# Nanobody variants against adenosylcobinamide kinase

The target is adenosylcobinamide kinase from the Terrabacteria group.

Target sequence: MTAVTLLIGGARSGKSALAGELAKKWGGPVTFIATGEARDDEMAARIARHRDERDETWTTVEEPIEIAKTIAEVAAEDLVILDCLTLWASNLMDRGSDPRDGEARAREASSALSRRNTPAIVITNEVGSGIVPDNELARAYRDLLGSINSIFAADATHVLFVSAGRVTPMKRTDEVIDDVLDR

Starting nanobody, numbered sequentially along the chain: EVQLVESGGGLVQAGGSLRLFCAASGFKSSIPTMAWLRQAPGKRREWVAYIRRDGATAYADSVRDRFTISRDNAKNTVSLQMNSLKPEDTAIYFCAASRLSIVYIEGGTLPFNHWGQGTQVTVSS

This is the structural model for those sequences.
């Protein structure tokens, strides 16, 4: 059974710690795909935390744009951690990608994860955080990340909301529609 | 379609130097990661050094400060300058490439998609 898990929450929510615990319990080889530059202080700290958990069969890969291709190249036996859609969306915006291209890329990457026979963990933020200087740019980013999150969530086996170091599973809408309508 | 061809191996006395060279063909653009690995008699194959397209490098602890990896992105070539050679450096050396932009490798995984045939390096005491 192939499980794709989306971890969604805010900064400092505990998403990286939970991804690390899942990888540790996996016990097999792991490929960590960083969508930020490895030399960036925040990304380097995320990478160091995973290495400090003493997973001796670990490959760290940097891929800011072509995540679907990178996912397809990962060794078949590896658990995949994709960290993170938040930075990935920013990278796509920075290169001037059309929003429809970003959505197409997200469908490709989500499909590539689903075709794997090992677990995958995808990390992202909830949209709407922070104050930005350009209202049009902020709106475009929120729309893009929101679309990307929805695409990955639709294909994911598990969607986990992570806040304050705690986690709650999120149900699909079709699982709750009858409850909402008292059916 | 993809070929990696090594050269530069040979016999050298301890303390000496050798330079290995590898040319890659069949790639449309510069290769994300190029590497040198080695296999000593009776030992498992191990990575020695790798270098990313952006020039970032990593070295195995056993060769740090003695070996230098470098690449030419336009030609898809990679070389390994080996100084202060020791008898324990005796091995078949392999050129390898990956379509992944590799930052760190931990443990025994060798995440390389393409390999050369290898070149023998022998260091006599």
């Amino acid at each position: 059974m192939t499980a794709v898990t989306l971890l969604i929450g805010g900064a400092r929510s505990g998403k990286s710690a939970l991804a690390g615990e899942l990888a540790k319990k996996w016990g097999g080889p792991v490929t960590f795909i960083a969508t930020g530059e490895a030399r960036d202080d925040e990304m380097a700290a995320r990478i160091a935390r995973h290495r400090d958990e003493r997973d001796e069969t670990w490959t760290t890969v940097e891929e800011p744009i072509e995540i679907a291709k990178t996912i397809a190249e990962v060794a078949a036996e590896d658990l995949v951690i994709l960290d993170c859609l938040t930075l990935w969306a920013s990278n796509l915006m920075d290169r001037g990608s059309d929003p429809r291209d970003g959505e197409a890329r997200a469908r490709e990457a989500s499909s590539a994860l689903s075709r794997r026979n090992t677990p995958a963990i995808v990390i992202t933020n909830e949209v709407g955080s922070g104050i930005v200087p350009d209202n049009e740019l902020a709106r475009a980013y929120r729309d893009l990340l929101g679309s990307i999150n929805s695409i990955f969530a639709a294909d994911a086996t598990h969607v986990l909301f992570v806040s304050a170091g705690r986690v709650t599973p999120m149900k699909r809408t079709d699982e709750v529609i009858d409850d909402v309508l008292d059916r | 379609e993809v070929q990696l061809v090594e050269s530069g191996g040979g016999l050298v006395q301890a303390g000496g130097s050798l330079r290995l060279f590898c040319a890659a063909s069949g790639f449309k653009s510069s290769i994300p990661t190029m590497a040198w690995l080695r296999q000593a008699p009776g030992k498992r194959r191990e990575w020695v050094a790798y270098i990313r397209r952006d020039g970032a490098t990593a070295y195995a602890d056993s060769v740090r400060d003695r070996f230098t990896i470098s690449r030419d992105n336009a030609k898809n070539t990679v070389s390994l300058q080996m100084n202060s050679l020791k008898p324990e450096d005796t091995a078949i050396y392999f050129c390898a490439a990956s379509r992944l932009s590799i930052v760190y490798i931990e443990g025994g995984t060798l995440p390389f998609n393409h390999w050369g045939q290898g070149t023998q390096v022998t260091v006599s005491s």

Every structure and every effect on binding described here is a computed prediction, not a measurement.

## Round 1: Arg99 to Val and Ile105 to Phe

In the binder's CDR3 loop, Arg99 rests against target Glu73, while Ile105 grazes target Trp58. Does this pair of swaps enhance binding?

Prediction: No, it sharply reduces modelled binding.

The variant cannot be placed reliably on the target, and neither swap can be blamed alone. The starting design remains the reference, the best so far.

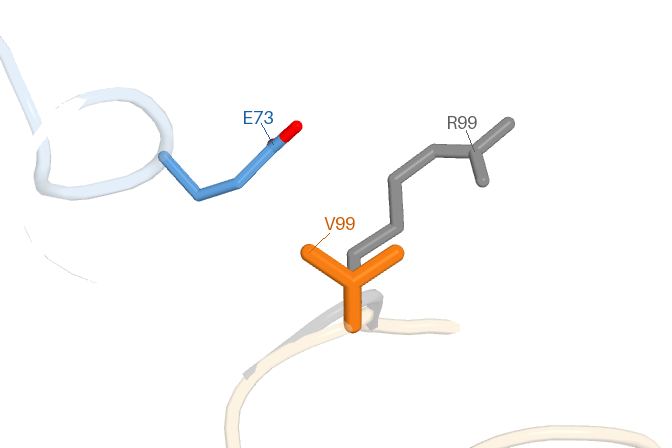
Arg99 to Val, overlaid on the earlier pose near target Glu73, with the old side chain gray, the new one orange and target residues blue. Here and below, any dashes link polar atoms that lie close in one sampled model; a bond that most other predictions lack is treated as absent in the text.

## Round 2: Asp54 to Asn

Binder Asp54, in CDR2, sits near the like charge of target Glu62. Is a swap to Asn beneficial, detrimental or neutral?

Prediction: Strongly detrimental.

No dependable binding position emerges. Removing a repulsion might seem helpful, so the contacts do not explain this result. The reference stands.

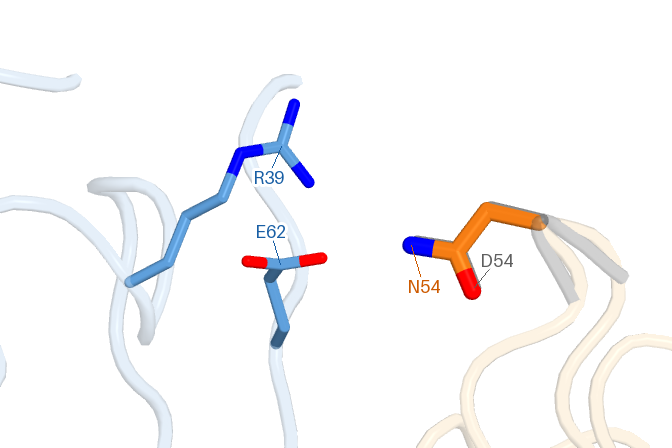
Asp54 to Asn, overlaid on the earlier pose near target Arg39 and Glu62.

## Round 3: Leu110 to Arg

Binder Leu110, in CDR3, has no consistent target contact. Does Arg here weaken the interaction?

Prediction: No, the computed interaction tightens.

Arg110 forms a salt bridge with target Asp78 and lies against target Pro29, Thr57 and Glu77. Binder Tyr104 also gains contact with target Trp58. A long, positive side chain probably suits this acidic patch. The variant becomes the reference.

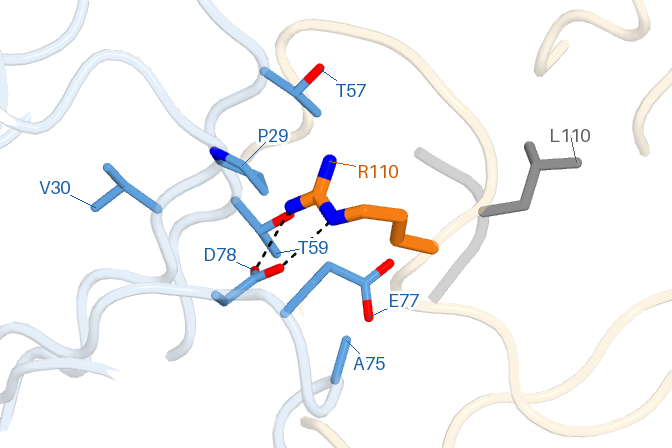
Leu110 to Arg, with target Pro29, Thr57, Glu77 and Asp78.

## Round 4: Arg110 to His

Binder Arg110 now pairs with target Asp78. Would His strengthen the binder's grip?

Prediction: No, the expected grip is far weaker.

The model finds no convincing arrangement. Shorter and mostly uncharged, His probably cannot replace the salt bridge, though that alone may not explain so large a drop. Arg110 stays.

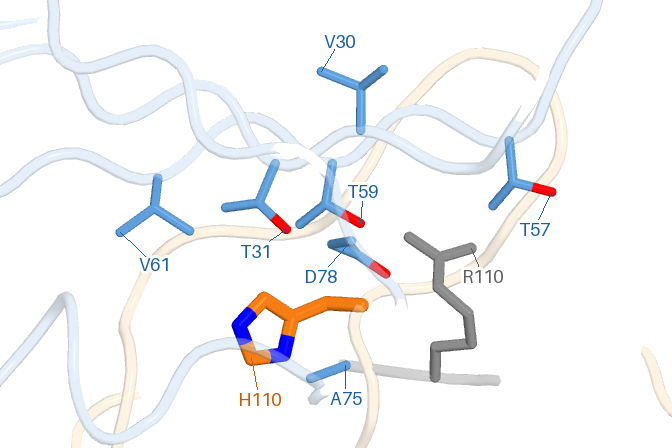
Arg110 to His, overlaid on the earlier pose near target Thr57, Thr59 and Asp78.

## Round 5: Val103 to Asn

Binder Val103, in CDR3, nestles against target Thr60 and Glu62 and shares a backbone hydrogen bond with Thr60. Which way does affinity move with Asn?

Prediction: Computed affinity moves downward.

Asn103 keeps the Thr60 interactions but loses Glu62, and binder Tyr104 loses target Trp58. A polar amide probably fits this strand surface less well than a nonpolar side chain. Val103 stays.

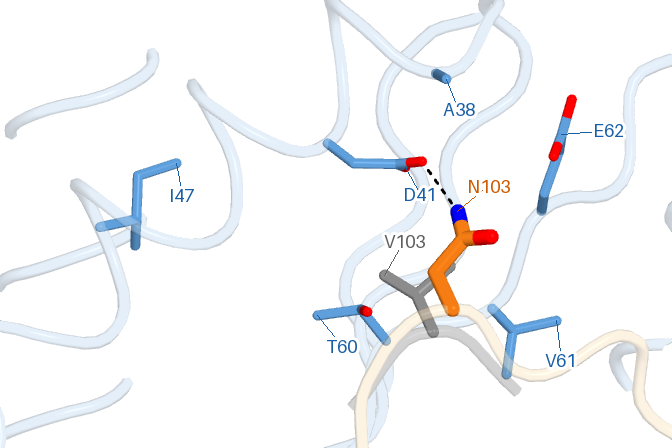
Val103 to Asn, with target Ala38, Ile47, Thr60 and Glu62.

## Round 6: Ser101 to Gly and Arg110 to Pro

In CDR3, binder Ser101 bonds backbone to backbone with target Glu62, and Arg110 bridges to target Asp78. Should we expect these swaps to boost binding?

Prediction: No, expect a steep decline.

The binder's placement becomes uncertain. Gly may loosen the loop, while Pro removes a charge and constrains the backbone, but their effects cannot be separated. Neither is kept.

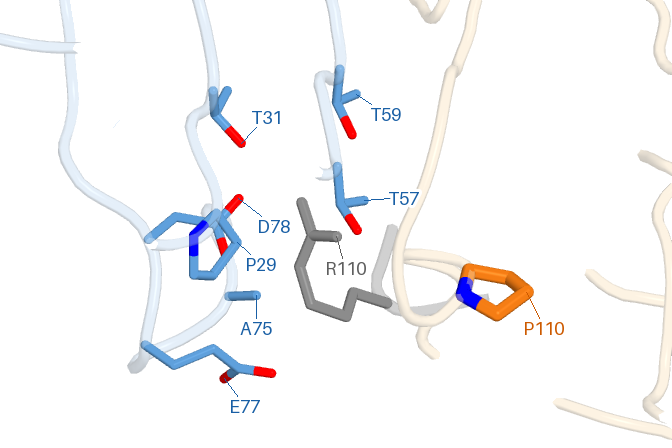
Arg110 to Pro, overlaid on the earlier pose near target Pro29, Glu77 and Asp78.

## Round 7: Ile102 to Lys and Ile105 to Val

In CDR3, binder Ile102 only brushes target Thr59, Thr60 and Val61, and Ile105 skims target Trp58. Does this variant enhance binding?

Prediction: No, it greatly reduces predicted binding.

No trustworthy complex results. Such light contacts do not explain the loss, although either isoleucine might support the loop's shape. The reference is unchanged.

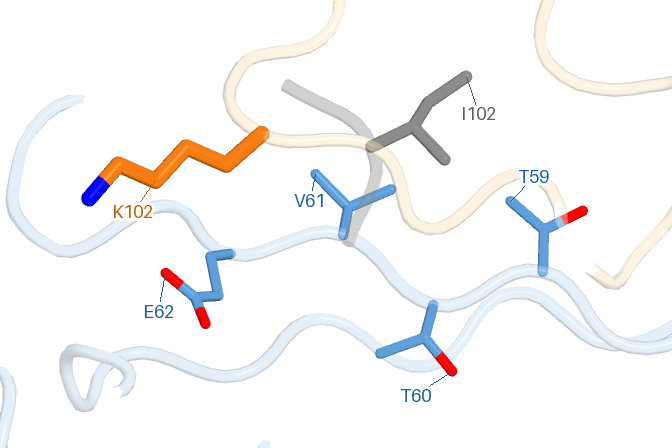
Ile102 to Lys, with target Thr59, Thr60, Val61 and Glu62.

## Round 8: Pro32 to Lys and Glu106 to Asn

Binder Pro32, in CDR1, has no lasting target contact. Binder Glu106, in CDR3, leans on target Trp58 and shares a backbone hydrogen bond with it. Is the pair beneficial, detrimental or neutral?

Prediction: Beneficial.

Lys32 forms a salt bridge with target Glu63. Asn106 keeps the Trp58 interactions and adds a hydrogen bond to the backbone of target Glu56. Both swaps make the binder more positive, which plausibly suits this acidic surface, but neither earns sole credit. Both enter the reference.

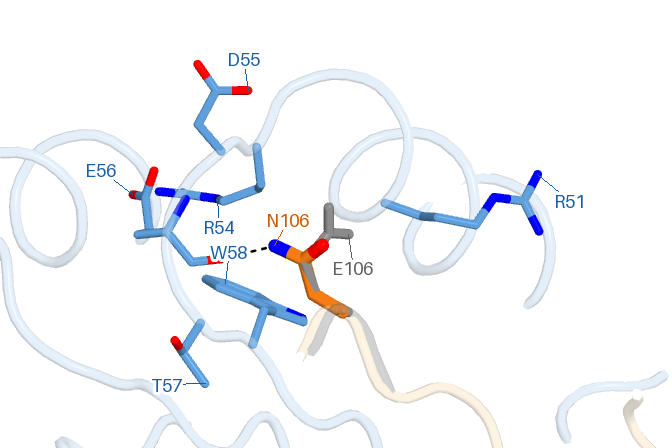
Glu106 to Asn, with target Asp55, Glu56 and Trp58.

## Round 9: Asn113 to His

Binder Asn113, in CDR3, only just reaches target Glu73. Does His weaken the interaction?

Prediction: No, the modelled interaction tightens.

His113 hydrogen-bonds to the Glu73 backbone. Binder Arg99 gains a salt bridge with Glu73, while binder Arg110 loses one with target Glu77. The ring's longer reach may help secure this target helix. His113 joins the reference.

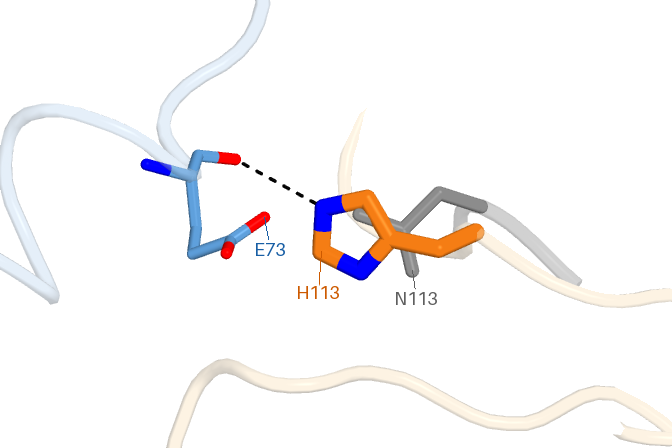
Asn113 to His, with target Glu73.

## Round 10: Asn106 to Asp

In the current reference, binder Asn106 touches target Asp55 and Glu56 and hydrogen-bonds to the backbones of Asp55 and Trp58. Would Asp strengthen the grip?

Prediction: No, expected binding stays roughly where it is.

Asp106 keeps the Trp58 bond and settles against target Thr57 and Trp58. Binder Arg52 loses its salt bridge with target Glu62 and sits near the like charge of target Arg39. The retained backbone bond may explain the tolerance. Asn106 stays.

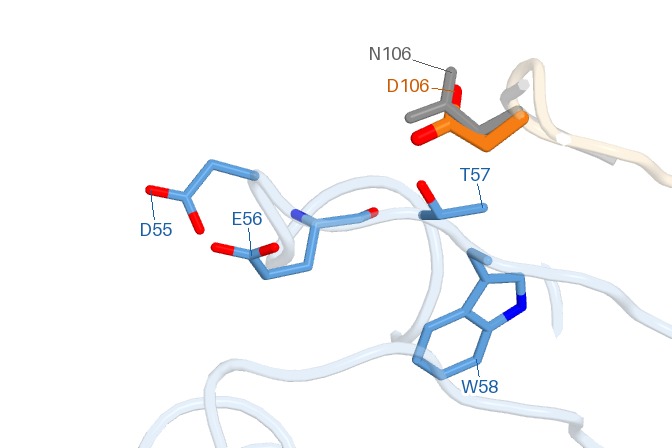
Asn106 to Asp, with target Asp55, Glu56, Thr57 and Trp58.

## Round 11: Lys32 to Tyr

Binder Lys32 forms a salt bridge with target Glu63. Which way does affinity move with Tyr?

Prediction: Modelled affinity moves downward.

Tyr32 finds no regular partner on the target. Losing the charge pair with nothing to offset it is a plausible cause, as is the ring's bulk. Lys32 stays.

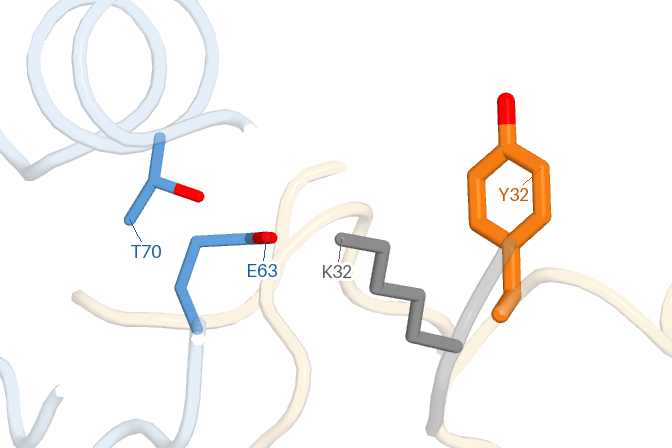
Lys32 to Tyr, with target Glu63 and Thr70.

## Round 12: Arg110 to Tyr

Binder Arg110 lies against target Pro29, Thr57, Ala75 and Glu77, bonds to the Thr57 backbone and pairs with Asp78. Should we expect Tyr to boost binding?

Prediction: No, expect a decline.

Tyr110 holds none of these contacts steadily, suggesting that size cannot substitute for a flexible, positive side chain. Arg110 stays.

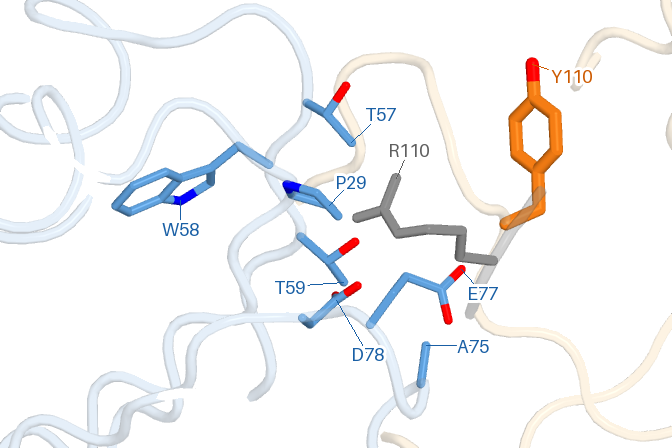
Arg110 to Tyr, with target Pro29, Thr57, Ala75, Glu77 and Asp78.

## Round 13: Tyr104 to Trp and Pro111 to Gln

In CDR3, binder Tyr104 presses against target Arg51 and Trp58 and shares a backbone hydrogen bond with Thr60. Binder Pro111 rests on target Thr59. Does this variant enhance binding?

Prediction: No, it reduces computed binding severely.

The binder has no reliable position on the target. Trp may crowd its site, or losing Pro may relax the loop; this round cannot tell which. Neither swap is kept.

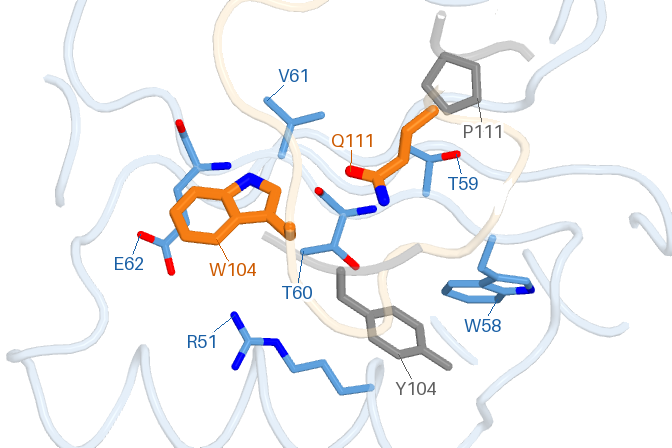
Tyr104 to Trp and Pro111 to Gln, with target Arg51, Trp58, Thr59 and Thr60.

## Round 14: Lys32 to His and Val103 to Leu

Binder Lys32 pairs with target Glu63, and binder Val103 contacts target Ala38, Ile47, Thr60 and Glu62. Are these swaps together beneficial, detrimental or neutral?

Prediction: Roughly neutral.

His32 loses the salt bridge. Leu103 keeps the backbone bond to target Thr60 and trades Ala38 for Val61. Both swaps may be tolerated, or one may offset the other. The reference stands.

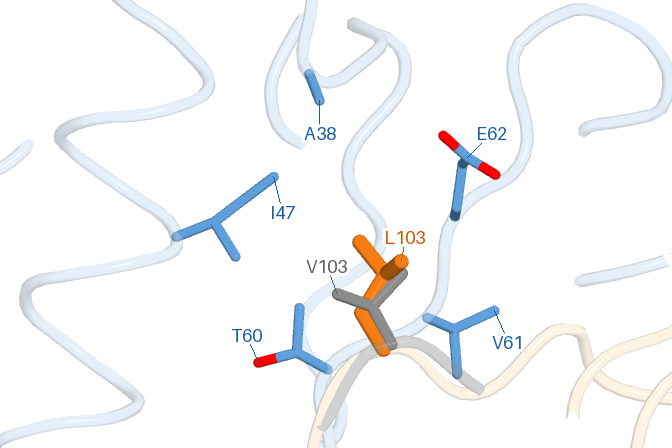
Val103 to Leu, with target Ala38, Ile47, Thr60, Val61 and Glu62.

## Round 15: Ser101 to Arg

Binder Ser101 meets target Glu62 through a backbone hydrogen bond. Does Arg weaken the interaction?

Prediction: No, the modelled interaction is essentially unaffected.

Arg101 keeps that bond and adds packing and a salt bridge with Glu62. However, binder Arg52 loses its own bridge to Glu62, binder Asp54 no longer sits near it, and binder Val103 loses target Ala38. One arginine seems simply to replace another. Ser101 stays.

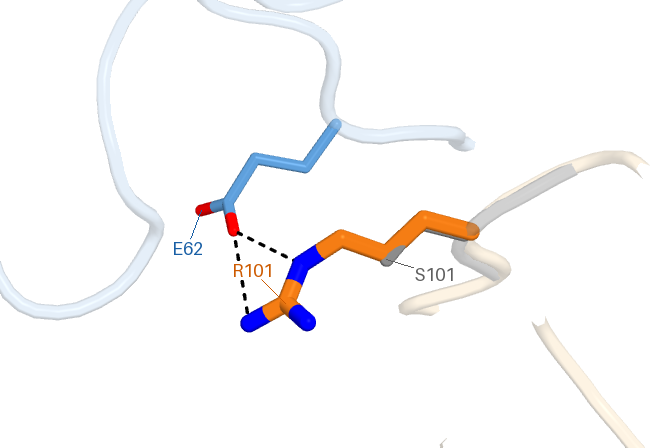
Ser101 to Arg, with target Glu62.

## The final design

The best design is the round 9 variant, carrying Pro32 to Lys, Glu106 to Asn, Leu110 to Arg and Asn113 to His. It is predicted to bind far better than the start, with a confidently modelled interface.

Final sequence: EVQLVESGGGLVQAGGSLRLFCAASGFKSSIKTMAWLRQAPGKRREWVAYIRRDGATAYADSVRDRFTISRDNAKNTVSLQMNSLKPEDTAIYFCAASRLSIVYINGGTRPFHHWGQGTQVTVSS

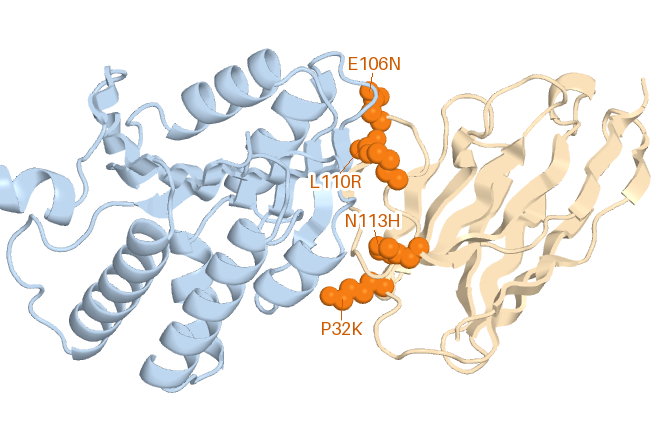
The final complex, with the target pale blue, the binder pale orange and side chains that differ from the start as orange spheres.

## What this target wants

The predictions favor a CDR3 that pairs with the target's strand: the backbones of binder residues 101, 103, 104 and 106 bond to target Glu62, Thr60 and Trp58. Binder Leu100, Val103, Tyr104 and Pro111 supply packing. Position 103 appears to prefer a nonpolar side chain, while 106 accepts Asn or Asp and 101 accepts Ser or Arg.

Around this core, they favor positive binder side chains facing target acids: Arg110 at Asp78, Lys32 at Glu63, Arg52 at Glu62 and Arg99 at Glu73, with His113 bonding to the Glu73 backbone.

They disfavor Leu, His or Tyr at binder position 110, Tyr at 32, and Asn at 54 or 103. The paired swaps at 99 and 105, 101 and 110, 102 and 105, and 104 and 111 also fare badly, so even positions with little target contact call for caution.